# Side-chain swaps in a minibinder for a PTS EIIA domain

The target is a PTS EIIA type-2 domain-containing protein from Spirochaetota: MGTLARMVRQECVLLDVDVSAKAEILSCLIQSLYDAGYLSDTELLRRDIMAREAQASTNIGYGCAVPHAHSAALDKSLLAIARLAHPLEADTPDGQPVNLVFLLAGPRDSAGLHLKLLSKLVRLLHDADLRQALLSAADSQAICHLLLEKDT

The starting binder has 71 residues: MLFLFFFFPGLTEEEFFELFDEEADYLDDPQKRAKRSGKGDVDEVFDPLQEIPYDFFDFIVFFLNWKKKNQ

Backbone model:
């Protein structure tokens, strides 16, 4: 099992998210982390994500966005995922709307681990077959298994 | 780290990420940081976000997009 797949929690993989703005998607993802017991200070995490997003867009193209932050709100690195019910129009490098959002957050004292996780995630998302499999997955468990299978 | 300033058109994706993994290990290892800086003291408070203003995300995305276009 690879390091990135260990960070995803099935209860924080949200399907058919039906919202009209990236900030609402982030709120859903942050709430899923809180509901699952990984986060108690939702406002601190939100603030840290928004501060990072303000520096430069985390839309990578290919229908994907990777909002991410270091935050004292977490004591370990976690990946939360949203698949959108409707593509979100956004300023993206290739003009495609966003349909998959990957929130990666972790503590400040694991900056190197966080960087390795980001690089692995972006590399995996450049695989068109993986992206299509994620969009077609039947449930959150299937998404987690796809990441486990590809994260070697 | 100095080789994070390199954008080498001749690097393979694997070579790029090997260098990148070494830089990530540097960020988490106070002894490696002390050796590179010439400092032997690891008691100093270290904030990796202050020493690296980017989290390297834009650099990773740029490299992968460039390699895909220039295979």
């Amino acid at each position: 099992m690879g390091t990135l797949a260990r960070m995803v929690r099935q209860e924080c993989v949200l399907l058919d998210v039906d919202v009209s703005a990236k900030a609402e998607i982030l709120s859903c993802l942050i709430q899923s982390l809180y509901d699952a017991g990984y986060l108690s200070d939702t406002e601190l995490l939100r603030r840290d994500i928004m501060a990072r997003e303000a520096q430069a867009s985390t839309n990578i193209g290919y229908g994907c966005a990777v909002p991410h932050a270091h935050s004292a709100a977490l004591d370990k690195s976690l990946l939360a995922i949203a698949r959108l019910a409707h593509p979100l129009e956004a300023d993206t490098p290739d003009g495609q709307p966003v349909n998959l959002v990957f929130l990666l957050a972790g503590p400040r004292d694991s900056a190197g681990l966080h960087l390795k996780l980001l690089s692995k995630l972006v590399r995996l998302l450049h695989d068109a077959d993986l992206r299509q499999a994620l969009l077609s997955a039947a449930d959150s468990q299937a998404i987690c298994h796809l990441l486990l299978e590809k994260d070697t | 780290m100095l080789f994070l300033f390199f954008f080498f058109p001749g690097l393979t994706e694997e070579e790029f990420f090997e260098l990148f993994d070494e830089e990530a290990d540097y960020l988490d290892d106070p002894q490696k940081r002390a050796k590179r800086s010439g400092k032997g003291d690891v008691d100093e408070v270290f904030d990796p976000l202050q020493e690296i203003p980017y989290d390297f995300f834009d650099f990773i995305v740029f490299f992968l997009n460039w390699k895909k276009k220039n295979q």

The binder's second and third helices face a target surface that includes the hydrophobic Ile60, Val66, Leu115, Leu118 and Val122, along with histidines and the positively charged Arg52, Arg108, Lys116 and Arg123. All structures and binding outcomes here are computed, not measured.

Each variant is made from the working design, the best so far. Swapped residues belong to the binder, and the residues they touch belong to the target.

## Leu19Phe/Asp47Glu/Lys68Asp

Problem: Leu19 has no steady contact, Asp47 grazes Arg108, and Lys68 sits near the like-charged Arg131. Does this variant retain, exceed or fall short of the starting design's predicted binding?

Solution: It roughly retains it and is set aside. Asp68 hydrogen-bonds to Tyr62 and His126, while Phe19 and Glu47 make no lasting contact. Any benefit at position 68 may be offset by the other swaps.

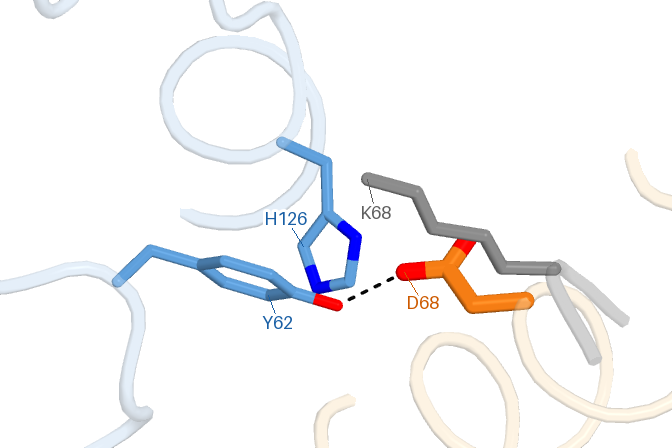
Lys68Asp near target Tyr62 and His126, with the old side chain gray, the new one orange and target residues blue. These views use one predicted model apiece and draw its polar contacts as dashes; some don't hold up in repeat predictions, and the text doesn't count them.

## Phe20Ile/Gln31Leu/Phe56Met

Problem: Phe20 rests on Leu115 and Ser119, Phe56 also meets Leu115, and Gln31 has no steady partner. How do these swaps affect predicted binding strength?

Solution: It increases greatly, and this becomes the working design. Ile20 and Met56 both pack against Leu115, while Leu31 stays free. Slimmer side chains may fit around that leucine better than aromatic rings, though no swap is tested alone.

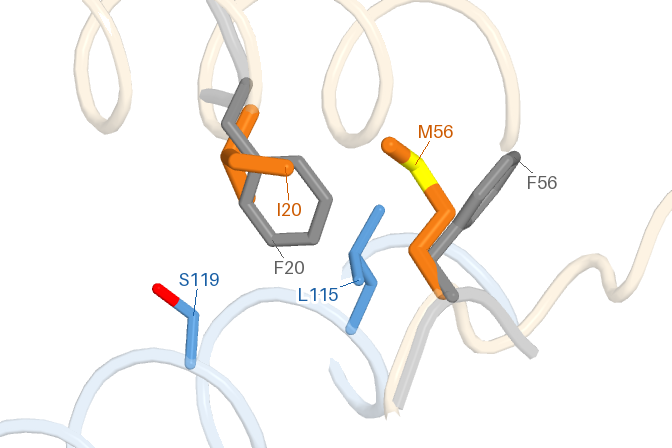
Phe20Ile/Phe56Met beside target Leu115 and Ser119.

## Arg36Glu/Asp43Glu/Pro53Ala

Problem: None of Arg36, Asp43 and Pro53 touches the target steadily. With these swaps, does the modelled binder become less sticky?

Solution: No, it becomes stickier, and all three swaps carry forward. Glu43 forms a salt bridge with Arg108, plausibly through its longer reach. Ala53 brushes His70, Ala111 and Leu115, and Glu36 remains unengaged. Binder Leu31 now settles against target residues 109 to 111.

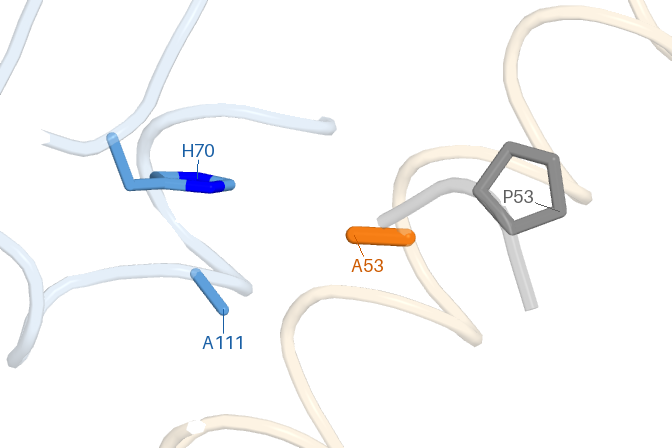
Pro53Ala near target His70 and Ala111, with the old binder laid onto the new pose.

## Phe6Glu/Leu31Ile/Tyr54Asp

Problem: Phe6 has no steady contact, and Leu31 lies against Asp109, Ser110 and Ala111. Tyr54 packs against Arg52, His68 and His70, hydrogen-bonding to Arg52 and His70. Is this variant predicted to bind more tightly than the working design?

Solution: No, about as tightly, so it is not kept. Glu6 stays free and Ile31 touches only Asp109. Asp54 makes a salt bridge with Arg52 and a hydrogen bond to His68, which may compensate for the missing ring.

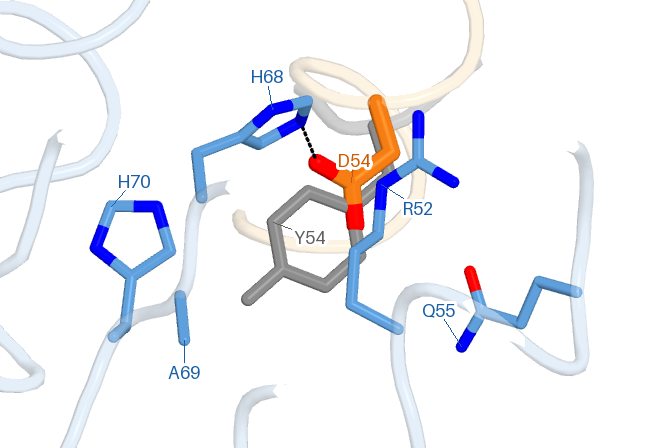
Tyr54Asp among target Arg52, His68 and His70.

## Gln50Arg

Problem: Gln50 leans on His70. In what direction, if any, does an arginine here move predicted binding?

Solution: It stays about put, and Gln50 remains. Arg50 leans on His70 too, suggesting that either long polar side chain can supply this contact.

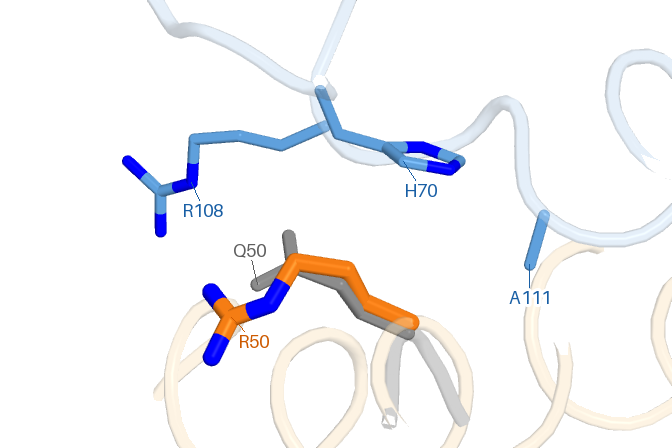
Gln50Arg near target His70 and Arg108.

## Ile20Leu/Phe57Leu/Asn65Leu

Problem: Ile20 touches Leu115, and Asn65 hydrogen-bonds to the backbone of target Ile60. Phe57 nestles among target Thr58, Ile60, Val66, His68, Leu118 and Val122. How does this variant's predicted binding compare with the working design's?

Solution: It falls far short. Leu20 adds Ser119, but Leu57 no longer reaches His68 or Val122, and Leu65 trades the hydrogen bond for packing on Tyr62. An underfilled pocket and a lost polar anchor are both plausible causes.

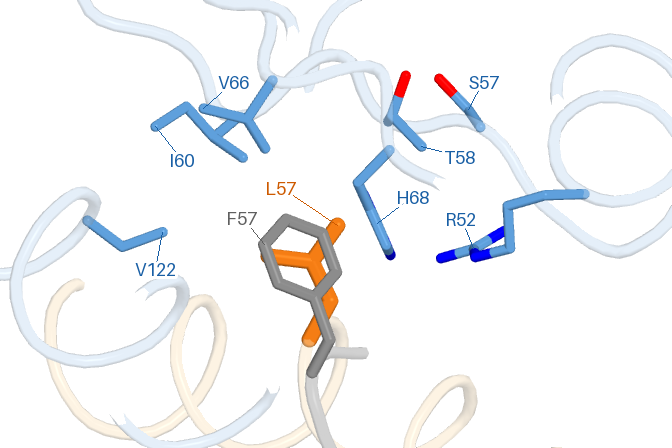
Phe57Leu among target Thr58, Ile60, Val66, His68 and Val122.

## Lys35Trp/Asp47Pro/Tyr54Gln

Problem: Lys35 forms a salt bridge with Asp109, Asp47 forms another with Arg108, and Tyr54 spans Arg52, His68 and His70. What is the impact on computed binding strength?

Solution: It decreases sharply. Trp35 and Pro47 lose their partners, and Gln54 touches just Arg52 and Gln55. Both salt bridges and the histidine contacts vanish together, so the blame may be shared.

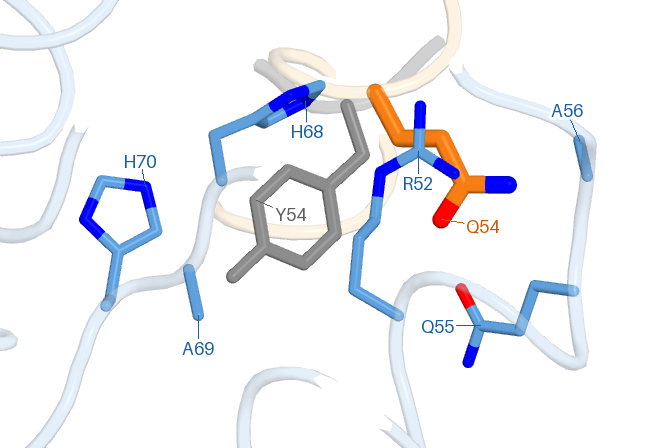
Tyr54Gln near target Arg52, Gln55, His68 and His70.

## Asp25Ala/Glu43Lys/Val61Leu

Problem: Asp25 pairs with Lys116, Glu43 pairs with Arg108, and Val61 touches target Ile60. Is this variant expected to be less sticky?

Solution: Yes, less sticky. Leu61 extends to Val122, but Ala25 loses its contact and Lys43 only grazes Arg108. Removing one acid and reversing another's charge probably suits this positive surface poorly.

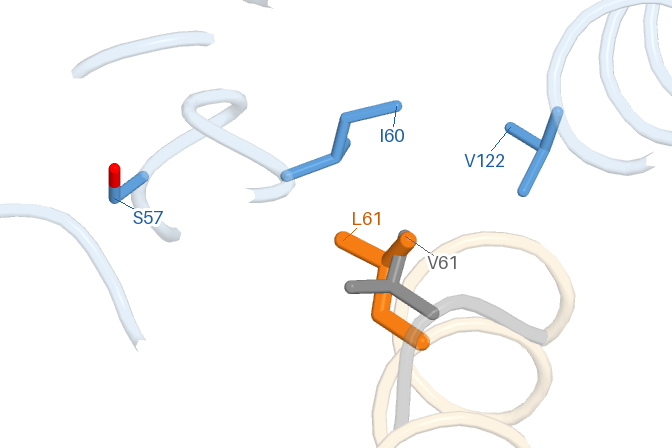
Val61Leu beside target Ile60 and Val122.

## Phe17Glu/Ala24Gln/Asp28Ile

Problem: Phe17 covers Ser119 and Arg123, Ala24 tucks against Gly112, Leu115 and Lys116, and Asp28 hydrogen-bonds to the backbone of Gly112 and Leu113. Does the modelled variant bind more tightly?

Solution: No, far less tightly, and its position on the target is too uncertain to assign contacts. On chemical grounds, glutamine may crowd alanine's space, and isoleucine's side chain cannot accept hydrogen bonds.

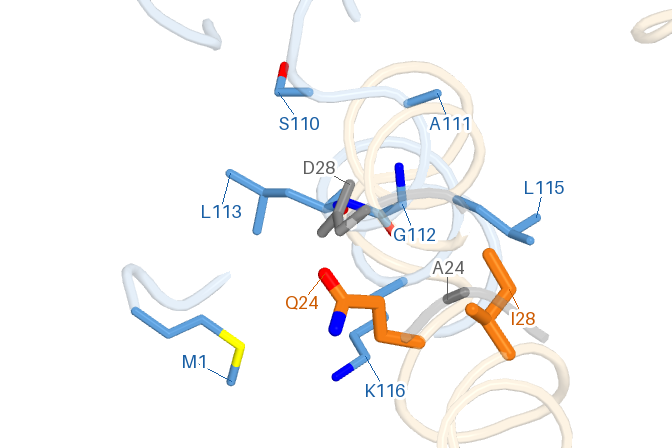
Ala24Gln/Asp28Ile near target Gly112, Leu113, Leu115 and Lys116, with the variant laid onto the earlier design's pose.

## Ala24Gly

Problem: Ala24 sits against Gly112, Leu115 and Lys116. Which way, if any, does removing its methyl group move predicted binding?

Solution: Downward. Gly24 makes only glancing contact with the same residues. The methyl likely fills a small gap, and glycine may also loosen the helix.

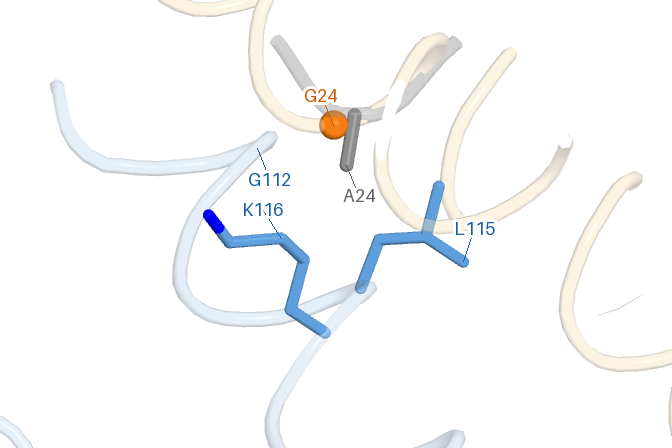
Ala24Gly facing target Gly112, Leu115 and Lys116.

## Asn65His

Problem: Asn65 hydrogen-bonds to the backbone of target Ile60. Does a histidine retain, exceed or fall short of the working design's predicted binding?

Solution: It roughly retains it and is not adopted. His65 preserves the hydrogen bond and adds packing on Tyr62 and Pro93. That bond may matter more than the extra surface.

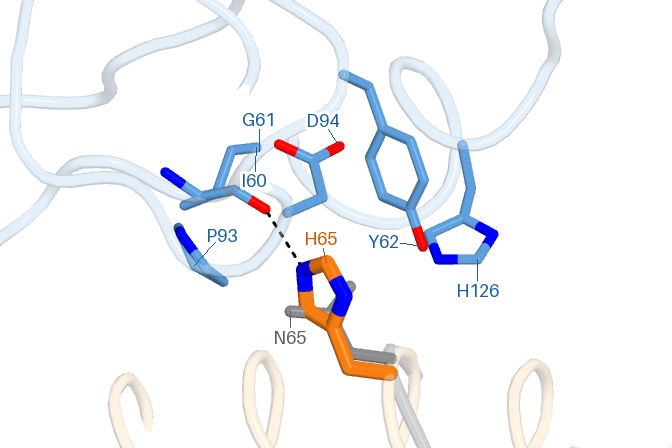
Asn65His near target Ile60, Tyr62 and Pro93.

## Ala24Glu/Glu43Asp/Tyr54His

Problem: Ala24 fits against Gly112, Leu115 and Lys116, Glu43 pairs with Arg108, and Tyr54 contacts Arg52, His68 and His70. What happens to computed binding strength?

Solution: It drops steeply. Asp43 keeps the salt bridge, but Glu24 leaves Gly112 and hydrogen-bonds to Ser119. His54 stays on Arg52 and bonds to Gln55, abandoning both histidines. Crowding at position 24 and lost contacts at 54 are the likelier causes.

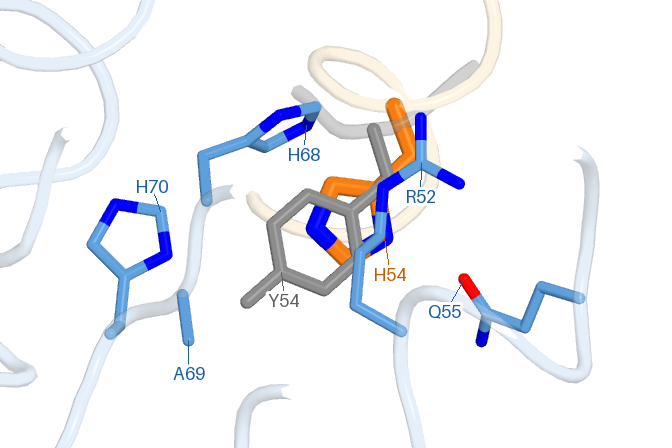
Tyr54His near target Arg52, Gln55, His68 and His70.

## Leu27Phe/Leu64Arg/Asn65Gln

Problem: Leu27 touches Gly112, Leu64 lies across Val122, Arg123 and His126, and Asn65 bonds to the target's Ile60 backbone. Does the binder become less sticky in the model?

Solution: Yes, much less. Phe27 adds Ala111 and Arg64 hydrogen-bonds to His126, but Arg64 leaves Arg123 and Gln65 gives up the backbone bond, resting on Pro93. That loss, or positive charge near Arg123, could be responsible.

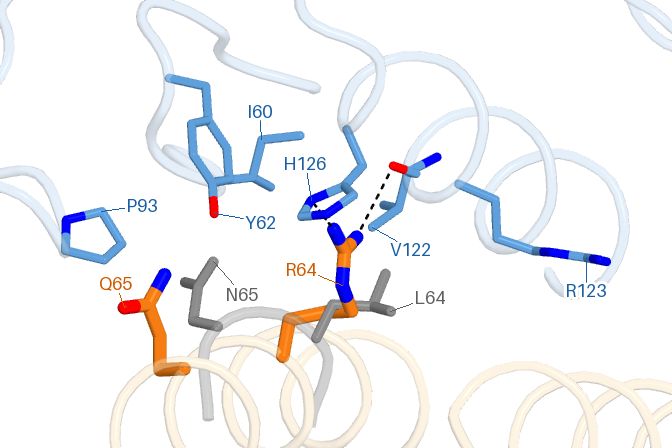
Leu64Arg/Asn65Gln near target Ile60, Pro93, Val122, Arg123 and His126.

## Lys68Asp

Problem: Lys68 skims His126 in the working design. With this swap alone, is tighter binding predicted?

Solution: Yes, and this becomes the working design. Asp68 packs against His126 and hydrogen-bonds to it, while binder Asp28 gains bonds to Ser110 and the Ala111 backbone. An acid seems to suit this edge, a benefit perhaps masked earlier by the accompanying swaps or the different starting point.

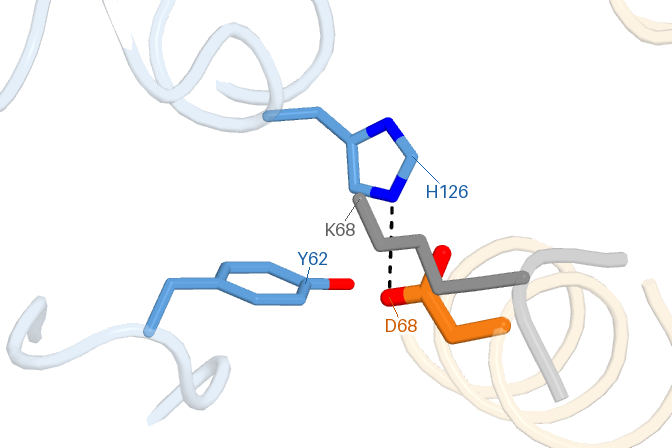
Lys68Asp near target Tyr62 and His126.

## Asp25Ser/Gln50Arg/Ile60Leu

Problem: Asp25 pairs with Lys116, Gln50 now hydrogen-bonds to His70 and Arg108, and binder Ile60 rests on Ser119 and Val122. In what direction, if any, does predicted binding move?

Solution: Downward. Leu60 keeps the same partners, but Ser25 offers Lys116 only a hydrogen bond, and Arg50 touches His70 without glutamine's bonds. Weaker polar pairing may explain the decline.

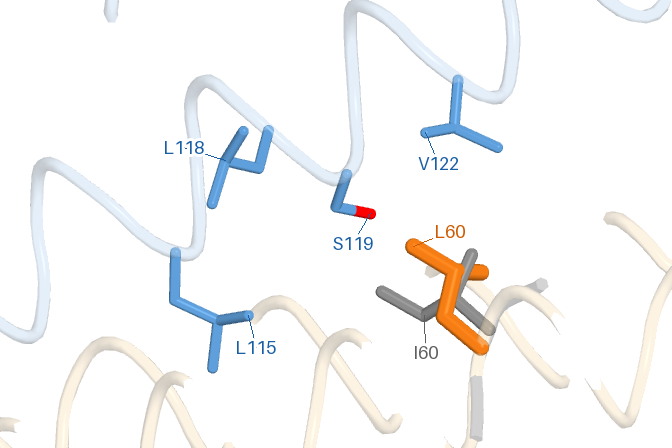
Ile60Leu near target Ser119 and Val122.

## Gln50Arg/Tyr54Asp/Asn65His

Problem: Gln50 bonds to His70 and Arg108, Tyr54 spans Arg52, His68 and His70, and Asn65 contacts target Ile60, Tyr62 and Pro93. Does this variant match the working design's predicted binding?

Solution: It falls short, although each swap appeared earlier in a neutral variant. His65 keeps its backbone bond, but Arg50 brings like charge close to Arg108, and Asp54 pairs with Arg52 without reaching His68. Swaps tolerated separately may prove costly together or in a changed design.

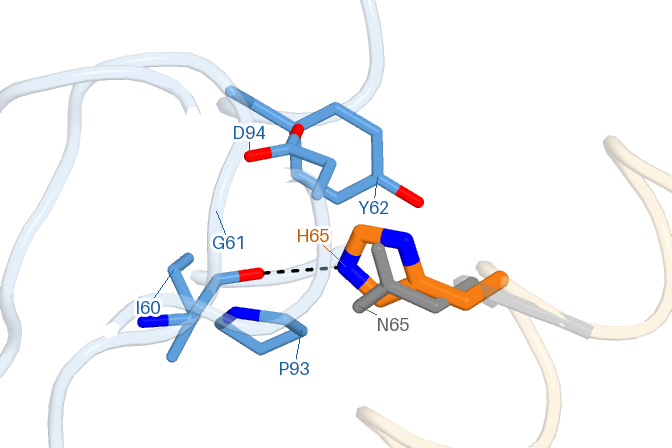
Asn65His near target Ile60, Tyr62, Pro93 and Asp94.

## What this target wants

The best design carries Phe20Ile/Gln31Leu/Arg36Glu/Asp43Glu/Pro53Ala/Phe56Met/Lys68Asp and is predicted to bind far better than the start, with a confidently modelled interface.

Its sequence is: MLFLFFFFPGLTEEEFFELIDEEADYLDDPLKRAKESGKGDVEEVFDPLQEIAYDMFDFIVFFLNWKDKNQ

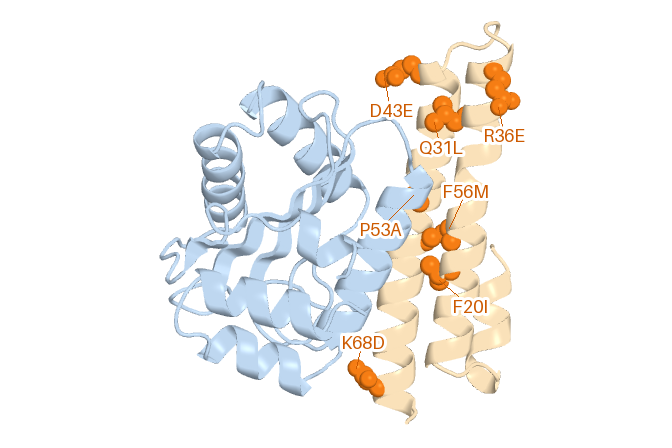
The final complex, with the target pale blue, the binder pale orange and side chains that differ from the start as orange spheres.

The predictions favor a closely fitted hydrophobic center: binder Phe57 in the pocket between target Ile60 and Val122, Met56 against target Leu115, a slim Ile20, and a small Ala24 facing target Gly112. Binder Tyr54 covers the target's Arg52, His68 and His70; aspartate is tolerated there only in a variant where it both pairs with Arg52 and bonds to His68.

Around this center, they favor binder acids: Asp25 for target Lys116, Glu43 and Asp47 for Arg108, Asp28 for the stretch from Ser110 to Gly112, and Asp68 for His126. Binder position 65 appears to need a side chain that bonds to the target's Ile60 backbone, as asparagine and histidine do.

They weigh against glycine or long side chains at binder position 24, shrinking Phe57, removing salt bridges, and placing positive charge beside the target's arginines. Only Ala24Gly and Lys68Asp shift predicted binding as single swaps, so the other preferences are less certain.